# Mutating a nanobody against an archaeal RelE/ParE toxin

The target is an archaeal RelE/ParE family toxin from a type II toxin-antitoxin system.

Target sequence: MIYTLIFRENWDRYFSKMDRMTQERIWKKIMQLKNEGSYRGLRYGVNLCVVEVGQHRICFSVDEKQKTKKIYFIGDHKEYEKWYMSF

Starting nanobody, numbered sequentially rather than by an antibody scheme: QVQLVESGGGLVQAGGSLRLSCAASGSDVSKYISGWYRQAPGKQRELVAAILRTGVTHYADSVKGRFTISRDNAKNTVYLQMNSLKPGDTAVYYCNLNVSTRFSDRLYWGQGTQVTVSS

Predicted starting complex, target first:
Amino acid sequence: MIYTLIFRENWDRYFSKMDRMTQERIWKKIMQLKNEGSYRGLRYGVNLCVVEVGQHRICFSVDEKQKTKKIYFIGDHKEYEKWYMSF
Amino acid sequence: QVQLVESGGGLVQAGGSLRLSCAASGSDVSKYISGWYRQAPGKQRELVAAILRTGVTHYADSVKGRFTISRDNAKNTVYLQMNSLKPGDTAVYYCNLNVSTRFSDRLYWGQGTQVTVSS
Repeated sequence: MIYTLIFRENWDRYFSKMDRMTQERIWKKIMQLKNEGSYRGLRYGVNLCVVEVGQHRICFSVDEKQKTKKIYFIGDHKEYEKWYMSF
Repeated sequence: QVQLVESGGGLVQAGGSLRLSCAASGSDVSKYISGWYRQAPGKQRELVAAILRTGVTHYADSVKGRFTISRDNAKNTVYLQMNSLKPGDTAVYYCNLNVSTRFSDRLYWGQGTQVTVSS
């Protein structure tokens, strides 16, 4: 099963500042999301999933009807907590 | 009403080059992540190249070093320069623009352009 990836505005706020090698590593993980998978949820009542690449987290939603995954956020632990608390 | 029109596909001998163009109308390409996807018969569609709004580029391992994605904001066009083509690059190539906002998801595809690489 293949999903189309969609990117939320400002998804790359922190990603764009990472060094090239880190960006490439994370990008490979993002591309794997086009495949079907099982993911940890962000928290109860929020329809977002999270996957980790080293010290970084990728937060996204899954729309099974449209077969899309929407990338909301990528960042390290500190950036993730700041983003997470803005909910 | 955003429209994407791909051009530049065709038949080429192995080792040859092609340049694909994706002319957009109805919105500025600079607002989007732009990408080129390809789909060969009986295979799943795969992303071959992406260019982020920042200009940073990413490529599938199978095309790295041979393909170059670029964007000309003044012409509102995204390009894929394909060098050192191989028979395995044979596919329909699709241009894609996408961005999601809090108000809407915007996802656009072109109709595709055929690339055939003969040995």

Every structure and outcome below reflects a computed view of the interface, not a laboratory measurement.

## CDR3 and its neighbouring loops

The first design carried V99D in CDR3 and ranked better than the starting sequence. Val99 had only grazed target Ile6, Phe7 and Glu9. Asp99 placed a negative charge near Glu9, normally unfavourable, so its own contacts did not explain the gain.

The whole pose shifted, however. Framework Tyr37 now packed on target Thr4 and hydrogen-bonded to the Leu5 backbone, while framework Gln44 bonded to Thr4. These contacts may have outweighed the loss of binder Asp61's salt bridge to target Lys28 and binder Ser100's backbone pairing with target Phe7 and Glu9. This design became the parent sequence, the basis for further mutations and comparisons.

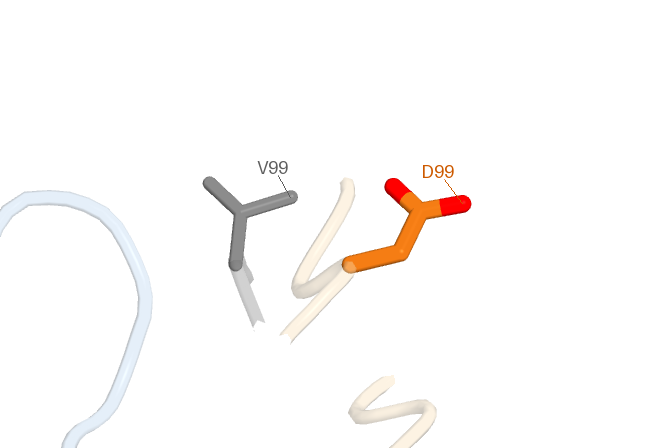
V99D, with the old binder laid onto the new pose and no target residue near enough to draw; close-ups show old side chains in gray, new ones in orange and target residues in blue. Dashes in these pictures mark polar contacts in a single prediction; the description keeps to bonds found in a majority of the models.

R102S, also in CDR3, was predicted to be very harmful. Arg102 had no lasting contact with the target, yet with serine there the binder could not be placed reliably. No lost contact accounted for this, though removing a positive charge from a loop near target Glu9 may have mattered.

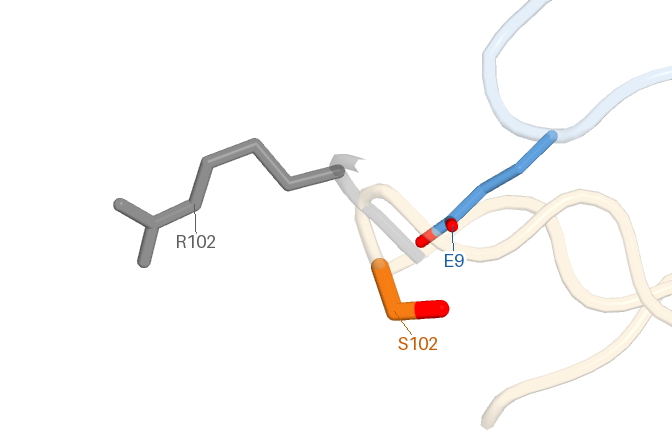
R102S overlaid on the earlier pose, with target Glu9.

Combining R53Y and Y59F in CDR2 with D105L in CDR3 gave a far poorer predicted binder, with no dependable pose. Arg53 had hydrogen-bonded to target Asn10 and formed a salt bridge with Asp12, while binder Asp105 had paired with target Lys70. Neither replacement could form a salt bridge. Binder Tyr59 had bonded to target Trp27 through its backbone, which phenylalanine could in principle also do. The lost charges were plausible causes, but none of the mutations was tested alone.

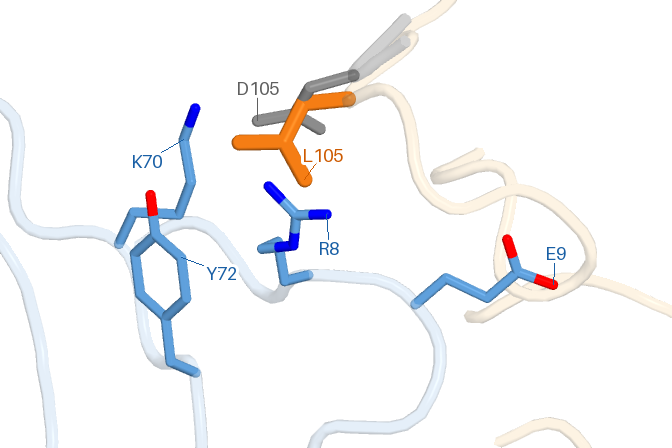
D105L overlaid on the earlier pose, with target Arg8, Glu9, Lys70 and Tyr72.

A design with I33V in CDR1, L52M in CDR2 and N98E in CDR3 ranked far worse. Ile33 had packed on target Trp11, and Leu52 on Trp11 and Phe15. In a shifted pose, both replacements lay against target Glu9 instead. Binder Glu98 formed salt bridges with target Arg8 and Lys70, but Asn98's hydrogen bond to the Phe7 backbone was gone, as were framework Gln44's bonds to target Thr4, Gln66 and Lys67. New salt bridges apparently could not compensate for leaving the aromatic patch and loosening the framework.

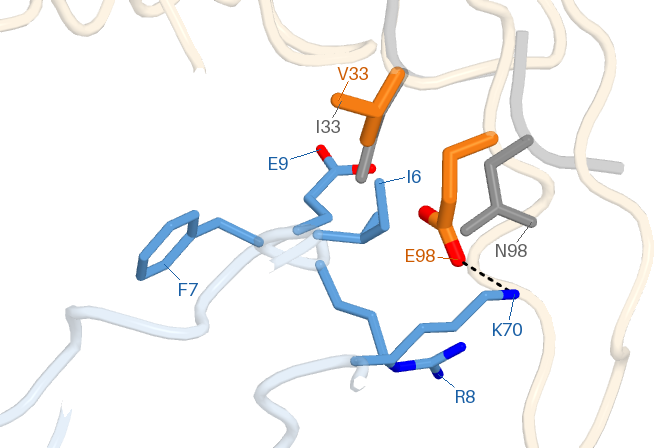
N98E and I33V, with the old binder laid onto the new pose, near target Ile6, Phe7, Arg8, Glu9 and Lys70.

## CDR3 along the target strand

With N98Q alone, the modelled interaction got much weaker. Asn98 had hydrogen-bonded to the backbone of target Phe7, in a strand. Glutamine offers the same amide on a side chain one carbon longer, but no trustworthy pose emerged. The extra reach may have been hard to accommodate in this particular parent sequence.

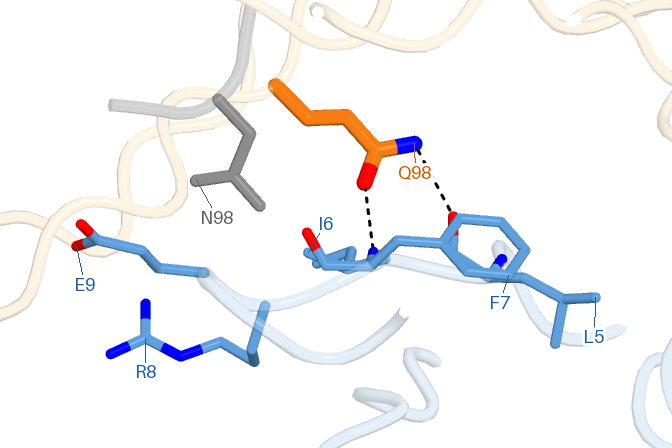
N98Q beside target Leu5, Ile6, Phe7, Arg8 and Glu9.

R106Y was predicted to diminish binding sharply. Arg106, in CDR3, had made no consistent target contact, and swapping it for an uncharged aromatic ring left the binder's position uncertain. The contacts offered no explanation, although a residue can influence loop shape or overall charge without touching the target.

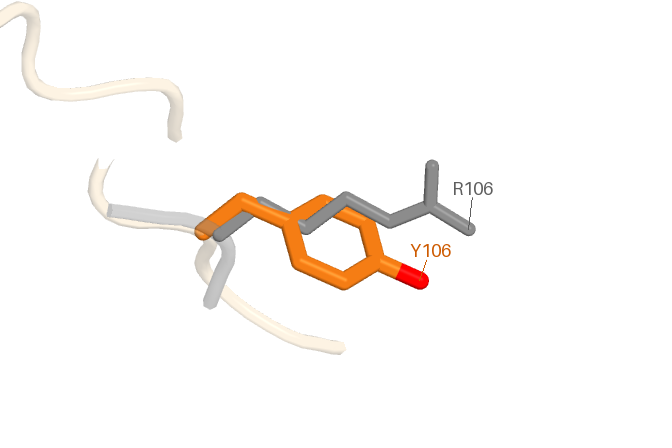
R106Y overlaid on the earlier pose, with no target residue near enough to draw.

The S100F design ranked far below the parent sequence. Ser100 had nestled against target Arg8 and Glu9 and hydrogen-bonded to the Glu9 backbone. Phenylalanine lacks serine's hydroxyl and needs much more room, so it probably suited this close, polar contact poorly. The design had no reliable pose.

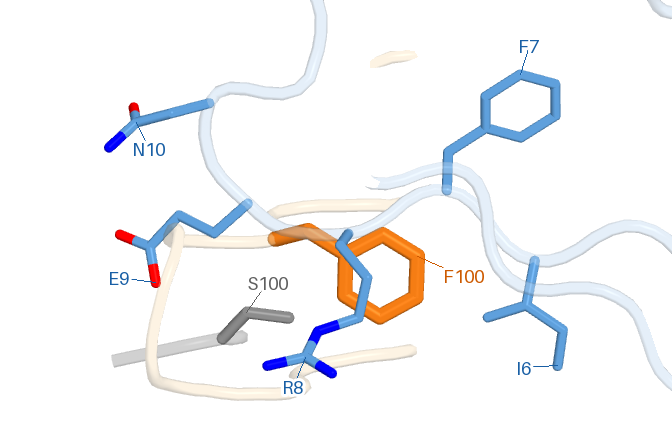
S100F beside target Ile6, Phe7, Arg8, Glu9 and Asn10.

## The helix-facing CDR2 and the strand-facing CDR3

In CDR2, V56L was predicted to be strongly harmful. Val56 had only brushed Gln23, on a target helix. Leucine is just one carbon larger, yet the complex could no longer be modelled with confidence, a result that so light a contact did little to explain.

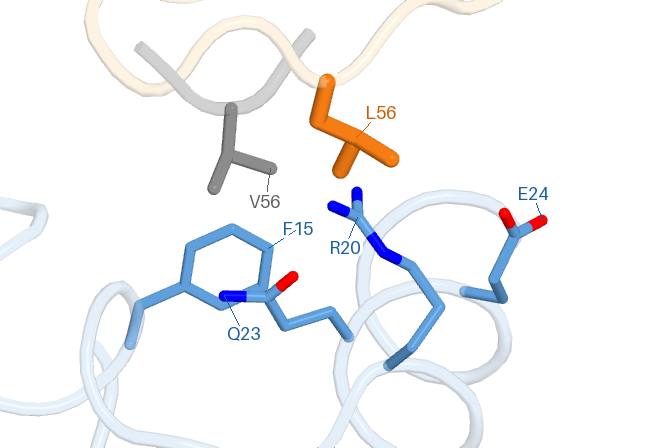
V56L near target Phe15, Arg20, Gln23 and Glu24.

V56I likewise made a much poorer predicted binder, without a settled pose. Isoleucine retains valine's branching next to the backbone, so a loss of that branching could not explain both results. Extra bulk beside target Gln23 was a possible common cause.

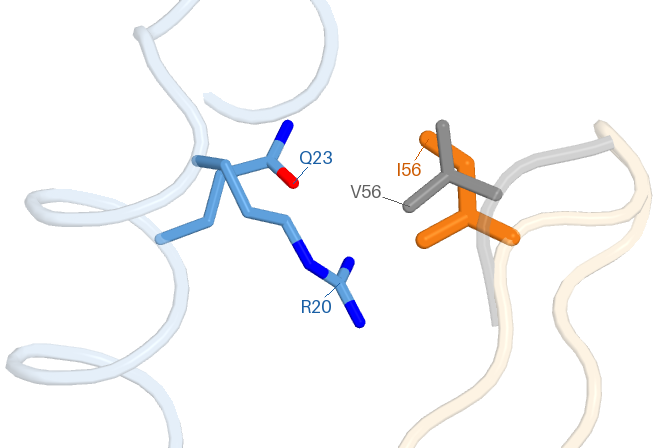
V56I near target Arg20 and Gln23.

Back in CDR3, N98E on its own ranked far worse and gave no dependable pose. Unlike asparagine's amide, a charged glutamate side chain cannot donate a hydrogen bond, which may have cost it the link to the target Phe7 backbone. The mutation was thus unfavourable even without I33V and L52M.

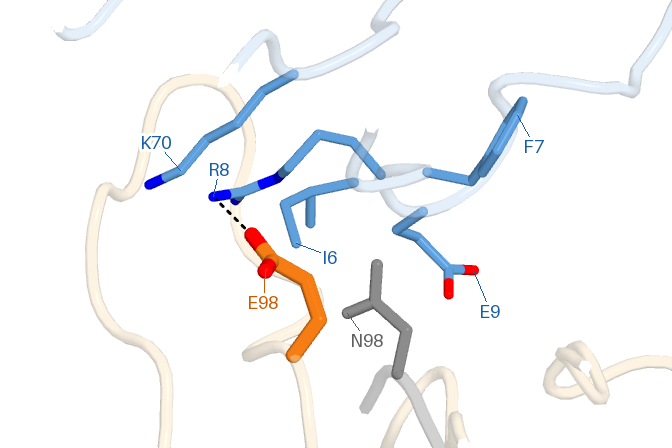
N98E beside target Ile6, Phe7, Arg8, Glu9 and Lys70.

R53S, H58I and L107F together were predicted to diminish binding greatly. In CDR2, Ser53 could not replace arginine's salt bridge to target Asp12. His58 had packed on target Phe15, Gln23 and Trp27 and hydrogen-bonded to Gln23, which isoleucine's side chain cannot do. In CDR3, a rigid ring replaced the leucine that had rested on target Ile6. With no credible pose and several mutations at once, the cause stayed unresolved.

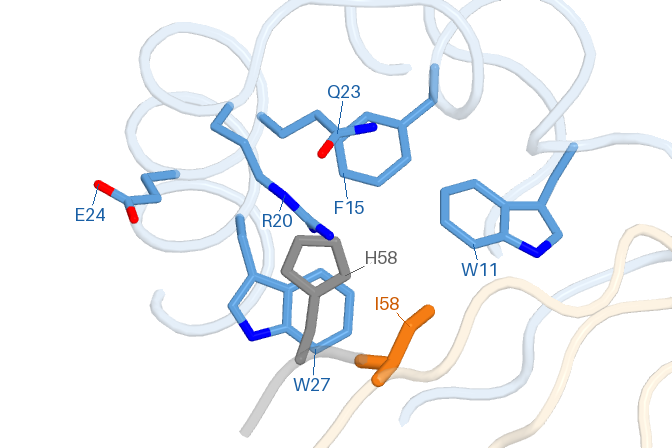
H58I among target Trp11, Phe15, Arg20, Gln23, Glu24 and Trp27.

The modelled interaction also became far weaker with R53K, S100Y and L107F, and the binder's placement was again uncertain. Lys53 kept the positive charge that had faced target Asp12, but lacked arginine's broad hydrogen-bonding group. Tyr100 put a large ring where serine had met target Arg8 and Glu9, echoing S100F, and Phe107 enlarged the residue beside target Ile6. Since position 100 alone might explain the result, the design said little about lysine at 53.

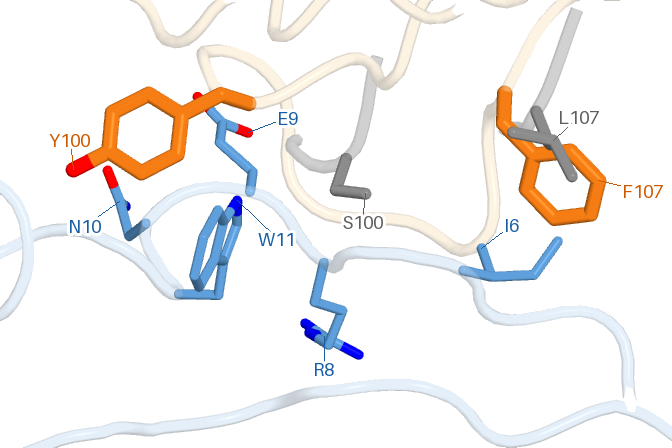
S100Y and L107F overlaid on the earlier pose, with target Ile6, Arg8, Glu9, Asn10 and Trp11.

A design combining Y59F, T101P and D105L ranked much worse and produced no reliable pose. Phe59 lacked the hydroxyl of a tyrosine that had bonded to target Trp27 through its backbone. Thr101 had scarcely met target Glu9, but proline could have constrained CDR3, and Leu105 could not keep the salt bridge to target Lys70. Y59F and D105L had now appeared together in two unfavourable designs, without either being isolated.

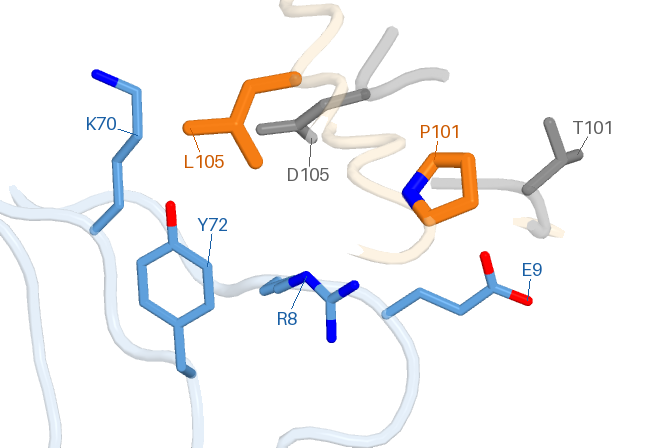
D105L and T101P near target Arg8, Glu9, Lys70 and Tyr72.

T57A, H58L and L107I together were predicted to boost binding greatly. In CDR2, Thr57 had lacked a stable contact, whereas Ala57 hydrogen-bonded through its backbone to target Arg20. Leu58 gave up histidine's bond to target Gln23 but still packed on Phe15 and Trp27, aromatic rings well suited to a nonpolar partner. In CDR3, Ile107 only skimmed target Ile6, Phe7 and Arg8, where leucine had packed on Ile6.

Elsewhere, binder Ile33 gained packing on target Asp12 and binder Arg102 bonded to target Ser86, while binder Asp105 lost its salt bridge to target Lys70. A better-seated CDR2 was a reasonable interpretation, though no single mutation could be credited. All three were carried into the new parent sequence.

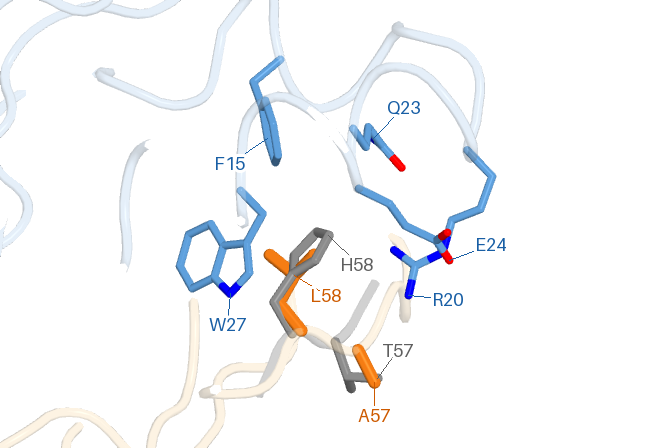
H58L and T57A with target Phe15, Arg20, Gln23, Glu24 and Trp27.

Adding V56I, L58G and R102P gave a far poorer predicted binder. Ile56, like valine, hardly reached target Arg20 and Gln23. Gly58 had no side chain to cover target Phe15 and only grazed Trp27. Pro102 packed on target Glu9 in place of arginine's bond to Ser86. Binder Ser104 gained a backbone bond to target Arg8, but binder Leu47 and Leu52 lost their packing on target Trp27 and Ser16, respectively. Uncovering the aromatic patch probably contributed, although V56I and another replacement of Arg102 had each fared badly before.

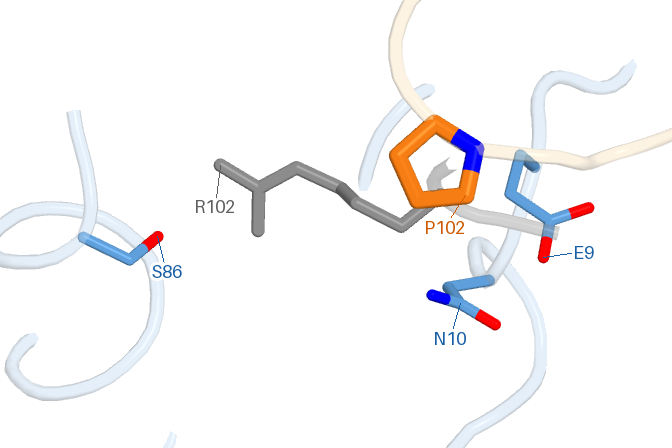
R102P with target Glu9, Asn10 and Ser86.

## CDR3 beside target Phe7 and Arg8

N98Q, made in the current parent sequence, was predicted to be helpful. Gln98 kept asparagine's hydrogen bond to the target Phe7 backbone, and also packed on Phe7 and bonded to Trp11. Binder Asp105 gained a backbone bond to target Arg8, though it also came near the like-charged Glu9.

The same mutation had ranked far worse before T57A, H58L and L107I were present, so those changes may have positioned the binder to use glutamine's longer reach. A mutation's effect can depend on the sequence around it. Gln98 was kept in the parent sequence.

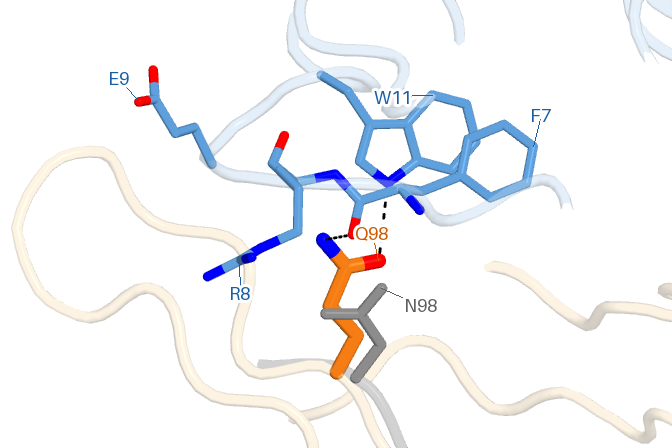
N98Q with target Phe7, Arg8, Glu9 and Trp11.

With D105N, the modelled interaction got weaker. Asp105 had packed on target Arg8 and Glu9, formed a salt bridge with Arg8 and bonded to the Glu9 backbone. The neutral Asn105 still packed on and hydrogen-bonded to Arg8, but lost the salt bridge and the Glu9 contacts. Binder Gln98 also lost its bond to target Trp11, and framework Gln44 its packing on target Lys67. The attraction to Arg8 seemed worth more than relief from repulsion by Glu9, and Asp105 was retained.

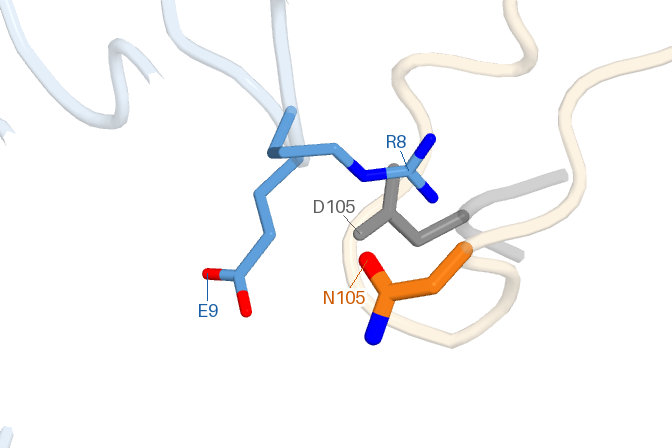
D105N with target Arg8 and Glu9.

## The resulting interface

The best design carried T57A, H58L, N98Q, V99D and L107I. It ranked far better than the starting nanobody and had a confidently predicted interface.

Final sequence: QVQLVESGGGLVQAGGSLRLSCAASGSDVSKYISGWYRQAPGKQRELVAAILRTGVALYADSVKGRFTISRDNAKNTVYLQMNSLKPGDTAVYYCNLQDSTRFSDRIYWGQGTQVTVSS

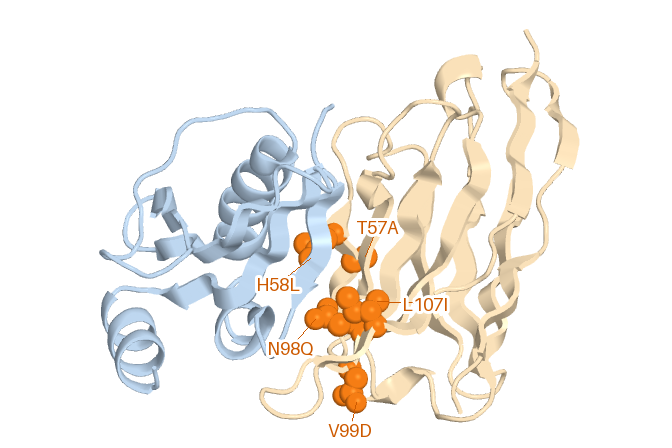
The final complex, with the target in pale blue, the binder in pale orange and side chains that differ from the start as orange spheres.

## What this target wants from a binder

The predictions favored nonpolar cover for the target's helical aromatics. Binder Ile33 and Leu52 met Trp11, Leu52 and Leu58 met Phe15, and Leu47 and Leu58 met Trp27. Around this patch, binder Arg53 and Lys64 supplied positive charges for target Asp12 and Glu24, while the backbones of binder Ala57 and Tyr59 bonded to target Arg20 and Trp27.

Along the target's strand, the predictions favored a neutral amide at binder position 98 for the Phe7 backbone, with glutamine preferred only once Ala57, Leu58 and Ile107 were present. They also favored a negative charge at 105 for target Arg8, and Asp99, whose benefit seemed indirect. The framework contributed too: Tyr37 and Trp109 laid aromatic rings on target Ile6, and Gln44 hydrogen-bonded to target Thr4, Gln66 and Lys67.

The predictions disfavored glutamate at binder position 98, aromatic bulk at 100, larger aliphatic residues at 56 and the replacements tried for Arg102 and Arg106, even where contacts were sparse. Designs that replaced Arg53, or put glycine at 58 or phenylalanine at 107, also ranked far worse, but those mutations came only in combinations and remain less certain things to avoid.